The acyl carrier protein of Synechococcus sp. posed a problem of mixed chemistry: a small, exposed patch of hydrophobic side chains surrounded by carboxylates. A binder had to cover the patch without leaving the acids around it buried and unpaired. All structures and binding effects described here were computed and would need confirming by experiment.

The target sequence: MSQEILEKVRSIVAEQLSVDAAEVKPESNFQNDLGADSLDTVELVMALEEAFDIEIPDEAAEGIATVGDAVSYIQEKKG

The starting binder, a 75-residue helical miniprotein: QSESSLLFKYLRQLLLEYLKWERNNGSEETADKIEKKLSDMASSFKKAVSDSPDAIKEIDFVYDKLLERIRKRFQ

Predicted structure:
């Protein structure tokens, strides 16, 4: 797992969900662990698209439940 | 397309329509029009997932949140 991507994702998640970055771990589930609602999750996906200059199709976004899922997807797209 | 990814698509479409209004033309004079557009979209999406009460609940939730944002913009 890229530490650079993880740290950037951690920062974005902490800001979007108003949680302490130290609480944001690769295994953290956005809804169950970090308190994201349905609007939060859509906004988070769009924030990640913008931050990394990538597209996250609806089917891929559905599979992004944890911080680690997001990092893995971004790593795959960045090469 | 799975039922879950269809729901995510609809929620993203609602948010994108709101953001299009907010970022380009969001004014008090057009607020009623965007609220009606979002209402029509939400109604159509709920009809498409009418066999899923949980999906209907999520669409209503996001619609209500976006309505609240529109109103707060002009406080």
């Amino acid at each position: 797992m890229s530490q650079e991507i993880l740290e950037k994702v951690r920062s974005i998640v902490a800001e979007q969900l108003s949680v302490d970055a130290a609480e944001v771990k690769p295994e953290s589930n956005f809804q169950n662990d970090l308190g994201a609602d349905s609007l939060d999750t859509v906004e988070l996906v769009m924030a990640l698209e913008e931050a990394f200059d990538i597209e996250i199709p609806d089917e891929a976004a559905e599979g992004i439940a944890t911080v680690g899922d997001a990092v893995s997807y971004i790593q795959e797209k960045k090469g | 397309q799975s039922e879950s990814s269809l729901l995510f698509k609809y929620l993203r479409q609602l948010l994108l329509e709101y953001l299009k209004w907010e970022r380009n033309n969001g004014s008090e004079e057009t607020a009623d029009k965007i609220e009606k557009k979002l209402s029509d979209m939400a109604s159509s999406f709920k009809k498409a997932v009418s066999d899923s009460p949980d999906a209907i609940k999520e669409i209503d939730f996001v619609y209500d949140k976006l309505l609240e944002r529109i109103r707060k913009r002009f406080q």

Binder helix 1 lay across the target's V42, V45 and M46, while helix 3 met target D37, S38, L39 and E43. Each trial mutated the best binder so far, the parent.

Trial 1 made F61L and L66A, at residues that had rested on the target's D37 and L39, respectively. Swapped into the parent, the pair was predicted to impair binding severely. Neither replacement kept a steady contact, and binder V62 left target S38, suggesting that helix 3 needed bulk to stay seated.

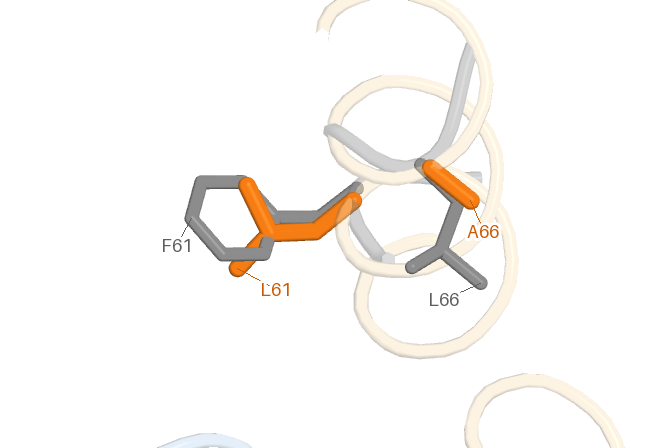
F61L and L66A, with the old binder laid onto the new pose and no target residue near enough to draw; close-ups show old side chains gray, new ones orange and target residues blue. Throughout, dashed lines are the polar contacts of just the one model drawn; the text goes by what most predictions agree on, which may be fewer bonds.

Trial 2 combined S4G, at a serine touching target E62, with F45K, away from the interface. Predicted binding was much like the parent's. G4 only grazed target E62, but the backbone of binder S5 hydrogen-bonded to it, perhaps in compensation.

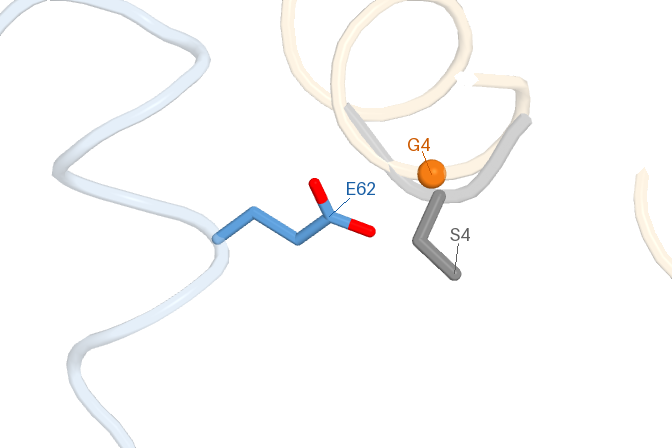
S4G beside target E62.

Trial 3 introduced E58Q and K65H. The glutamate had hydrogen-bonded to target S38, and the lysine had lain against target L39. The computed consequence for complex formation was a loss. Q58 kept the hydrogen bond, but H65 scarcely reached target L39 and binder L66 slipped off it, so poorer cover of that leucine may have been responsible.

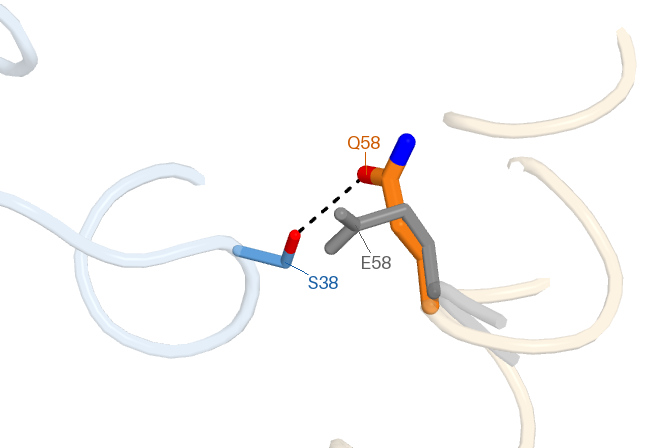
E58Q beside target S38.

Trial 4 made S5A, D64N and R69M. S5 had touched target E59, D64 had no steady partner, and R69 had formed a salt bridge with target E43. Together they yielded a binder predicted to be about equivalent to the parent. A5 kept its contact and M69 lost the bridge, a loss possibly offset by a new one between binder K65 and target D37.

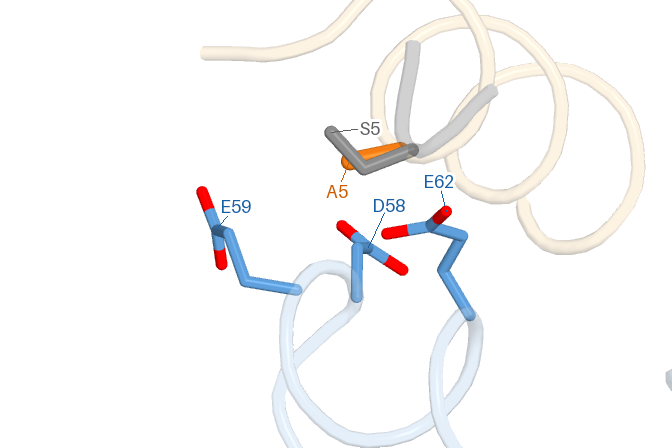
S5A with target D58, E59 and E62.

Trial 5 paired S4K and L66F, at residues touching the target's E62 and L39, respectively. Compared with the parent, modelled binding was about the same. Both replacements kept those contacts, and the lysine formed no salt bridge. Target L39 apparently accepted either large hydrophobic neighbour.

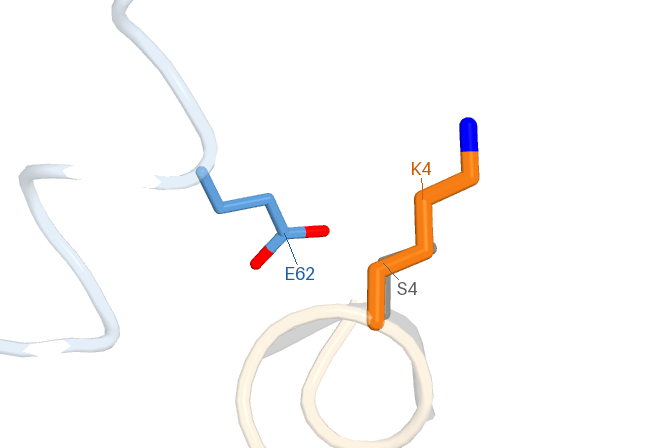
S4K beside target E62.

In trial 6, F61N and R69F replaced the ring on target D37 and the arginine paired with target E43. The variant was predicted to bind less well. F69 settled on target L39, but N61 found no steady partner, and binder V62 and L66 lost their contacts with target S38 and L39. Since trial 4 had tolerated losing the arginine, suspicion fell more on position 61.

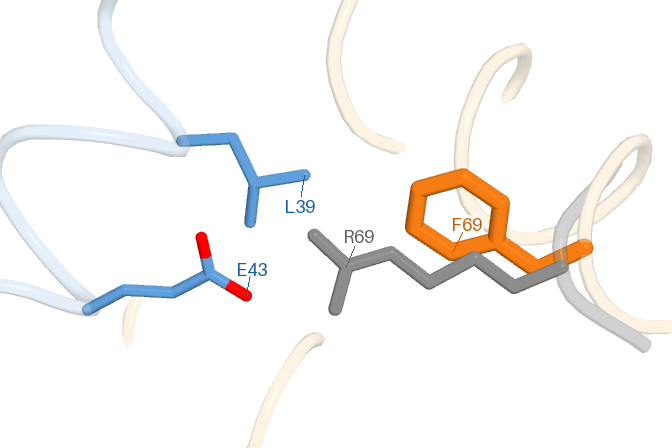
R69F with target L39 and E43.

Trial 7 made F8W and F61R. F8 had nestled among the target's V42, V45, D58 and A61, and F61 had covered target D37. Placed in the parent, they sharply weakened predicted binding. W8 traded target D58 for T41 and E62, while R61 made no steady contact despite the nearby acid. The larger ring may have fitted poorly, but its effect could not be separated from the loss of F61.

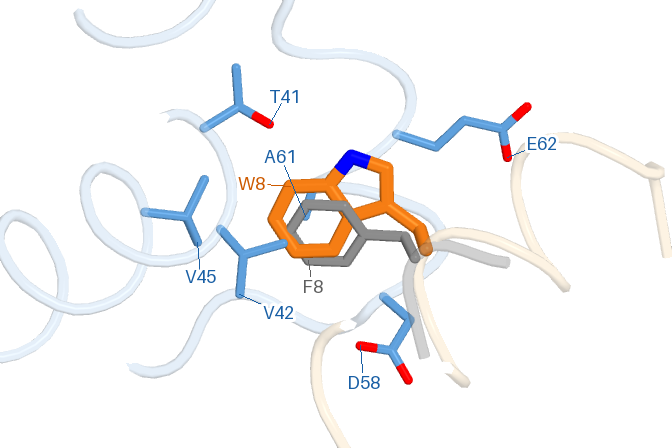
F8W among target T41, V42, V45, D58, A61 and E62.

Trial 8 installed three lysines, Q1K, S4K and F61K. Q1 had brushed target D58 and E59, S4 had touched target E62, and F61 target D37. Computed binding was looser than the parent's. Of the three, only K4 held a contact, and binder V62 again left target S38. Adding positive charge near an acidic surface was evidently not enough.

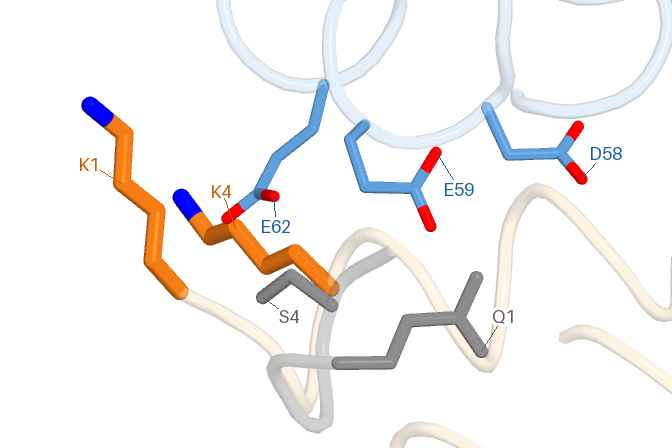
S4K and Q1K with target D58, E59 and E62.

Trial 9 made L16A, at a leucine on target M46, and V62I, at a valine spanning target S38 and L39. The predicted effect on the complex was a loss. A16 hardly reached the methionine, and I62 kept only the leucine. Either thinner hydrophobic cover or an awkward extra methyl group could explain it.

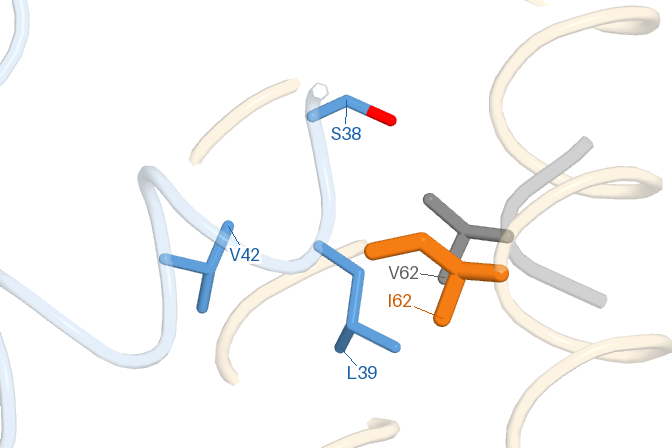
V62I with target S38, L39 and V42.

Trial 10 combined L19V, at a leucine just skimming target M46, with F61K, again at the ring over target D37. Applied to the parent, these gave a looser binder in the prediction. Neither new residue held a contact. Every replacement of F61 had now parted binder V62 from target S38, suggesting that the ring helped position helix 3.

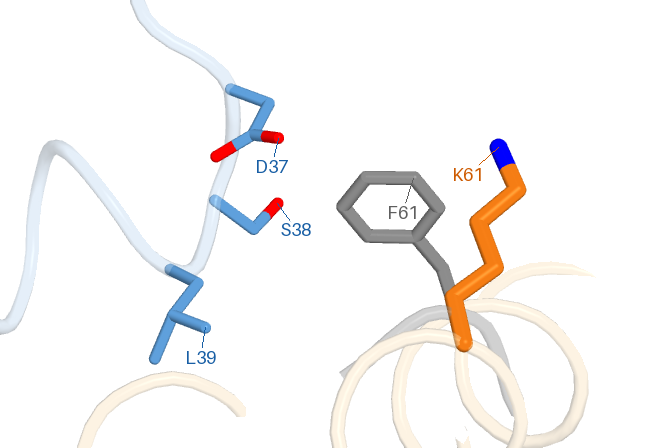
F61K with target D37, S38 and L39.

Trial 11 made S5K and L15W. S5 had touched target E59, and L15 had sat centrally against target L39, V42, E43 and M46. Relative to the parent, modelled binding weakened. W15 kept all those neighbours, but K5 only brushed target E59 and E62, and binder S4 lost target E62. The bulky indole may have propped helix 1 away from the surface.

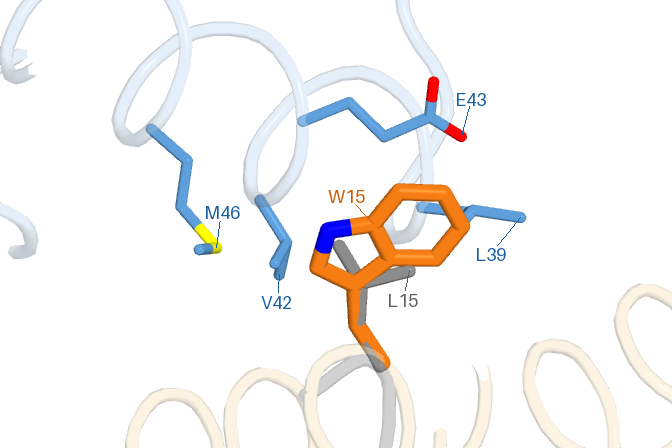
L15W against target L39, V42, E43 and M46.

Trial 12 made S5A and L15A at those same positions, with Y63H at a residue lacking steady target contact. Swapped in together, they boosted predicted binding, and this design became the parent. A15 touched only target M46, while A5 met target D58 and E59 and its backbone hydrogen-bonded to target E62. Binder K65 also paired with target D37. S5A had been part of an unchanged result in trial 4, so a smaller residue 15 may have let the helix settle better, although Y63H could not be discounted.

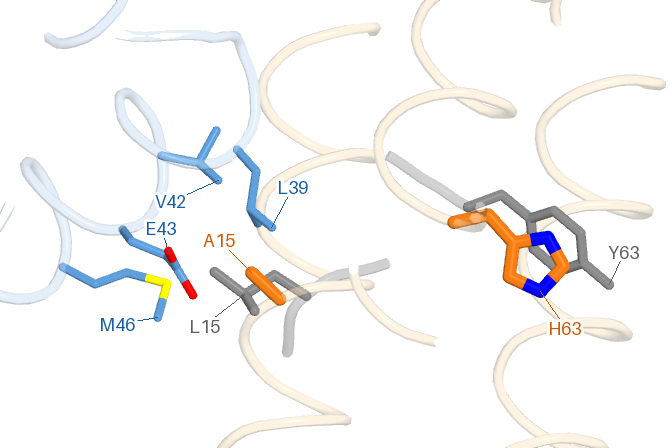
L15A and Y63H, with target L39, V42, E43 and M46.

Trial 13 introduced R23K and E58R. R23 had formed a salt bridge with target E50, and binder E58 a hydrogen bond with target S38. This variant was predicted to bind more loosely than its new parent. K23 preserved the bridge, whereas R58 lost the hydrogen bond, plausibly because arginine cannot accept one from a serine hydroxyl.

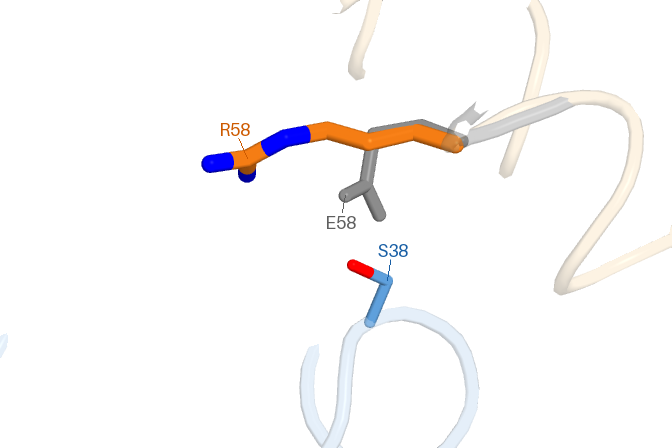
E58R beside target S38.

Trial 14 made Q1S and S4G. In this parent Q1 had no steady partner and S4 barely reached target E62. The computed result was a gain in binding, and both mutations were carried forward. G4 remained marginal, but S1 made a backbone hydrogen bond to target E62. Smaller residues may have let the amino terminus approach the carboxylate; S4G had brought no gain alongside F45K in trial 2, which tentatively pointed to Q1S.

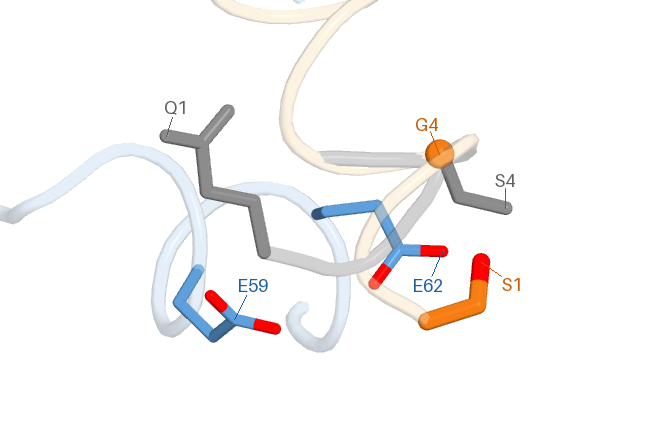
Q1S and S4G with target E59 and E62, the old binder laid onto the new pose.

Trial 15 made A5Y and F8Y. A5 had touched target E59, and F8 the target's V42, V45, A61 and E62. They yielded a binder expected to be weaker than the parent. Both tyrosines reached target D58, while binder R12 lost its salt bridge to that residue and its hydrogen bond to the backbone of target I56. The added bulk probably crowded out the arginine.

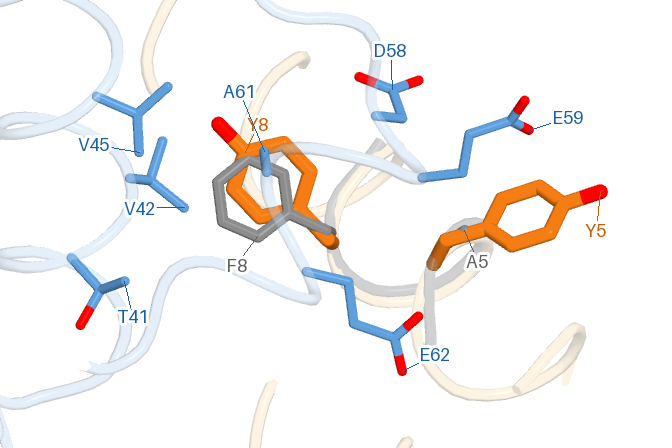
F8Y and A5Y with target T41, V42, V45, D58, E59, A61 and E62.

Trial 16 paired K9G, at a lysine lying against target D58, with L11M, at a leucine grazing target S38 and V42. Compared with the parent, predicted binding hardly changed. G9 nearly lost its contact, while M11 packed against both neighbours, so the effects were either small or mutually cancelling.

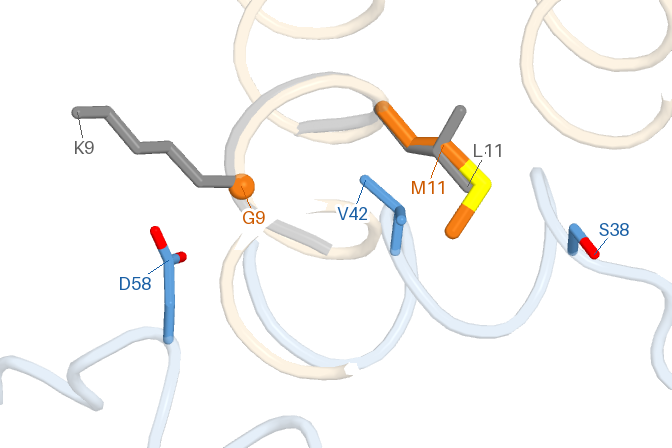
L11M and K9G with target S38, V42 and D58.

Trial 17 repeated L11M at that lightly engaged leucine, now with S27K at a loop serine clear of the target. Again the pair left modelled binding essentially unaltered. M11 lay against target S38 and V42, and K27 found no partner. The extra packing seemed to add little, which implied that K9G had cost little too.

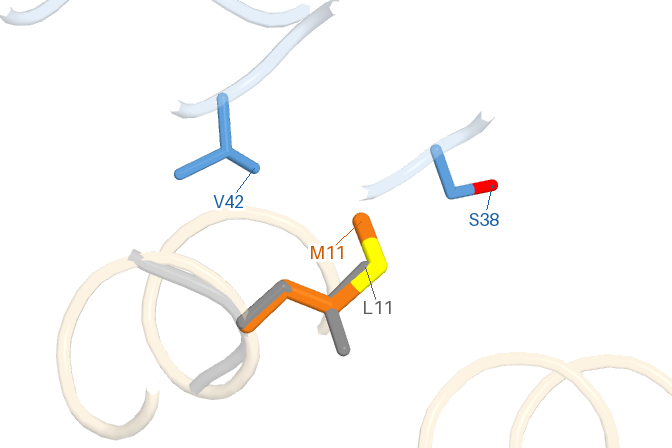
L11M with target S38 and V42.

The best design came from trial 14 and carried Q1S, S4G, S5A, L15A and Y63H. It was predicted to bind far better than the starting design, with a confidently modelled interface.

Its sequence: SSEGALLFKYLRQLALEYLKWERNNGSEETADKIEKKLSDMASSFKKAVSDSPDAIKEIDFVHDKLLERIRKRFQ

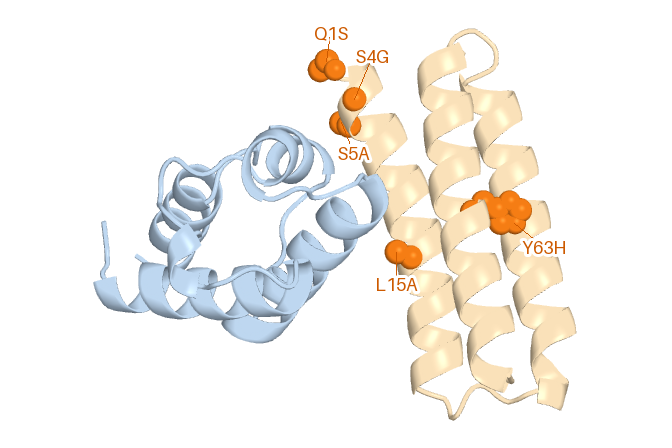
The final complex, with the target pale blue, the binder pale orange and side chains that differ from the start as orange spheres.

The predictions favored a binder with phenylalanine at position 8, over target V42, V45 and A61, and arginine at 12, engaging target E49, D58 and the I56 backbone. On helix 3 they favored phenylalanine at 61 against target D37, a hydrogen-bond acceptor at 58 for target S38, and valine at 62 with a large hydrophobe at 66 over target L39. Binder R23, K65 and R69 paired with target E50, D37 and E43, respectively, although the last bridge appeared dispensable. Small residues were preferred at binder positions 1, 4, 5 and 15, with the amino-terminal backbone meeting target E62. Since mutations always came in groups, these assignments remained inferences. The changes to avoid, by these predictions, were replacing F61, putting larger rings at 5, 8 or 15, and adding positive charge at the expense of an existing contact.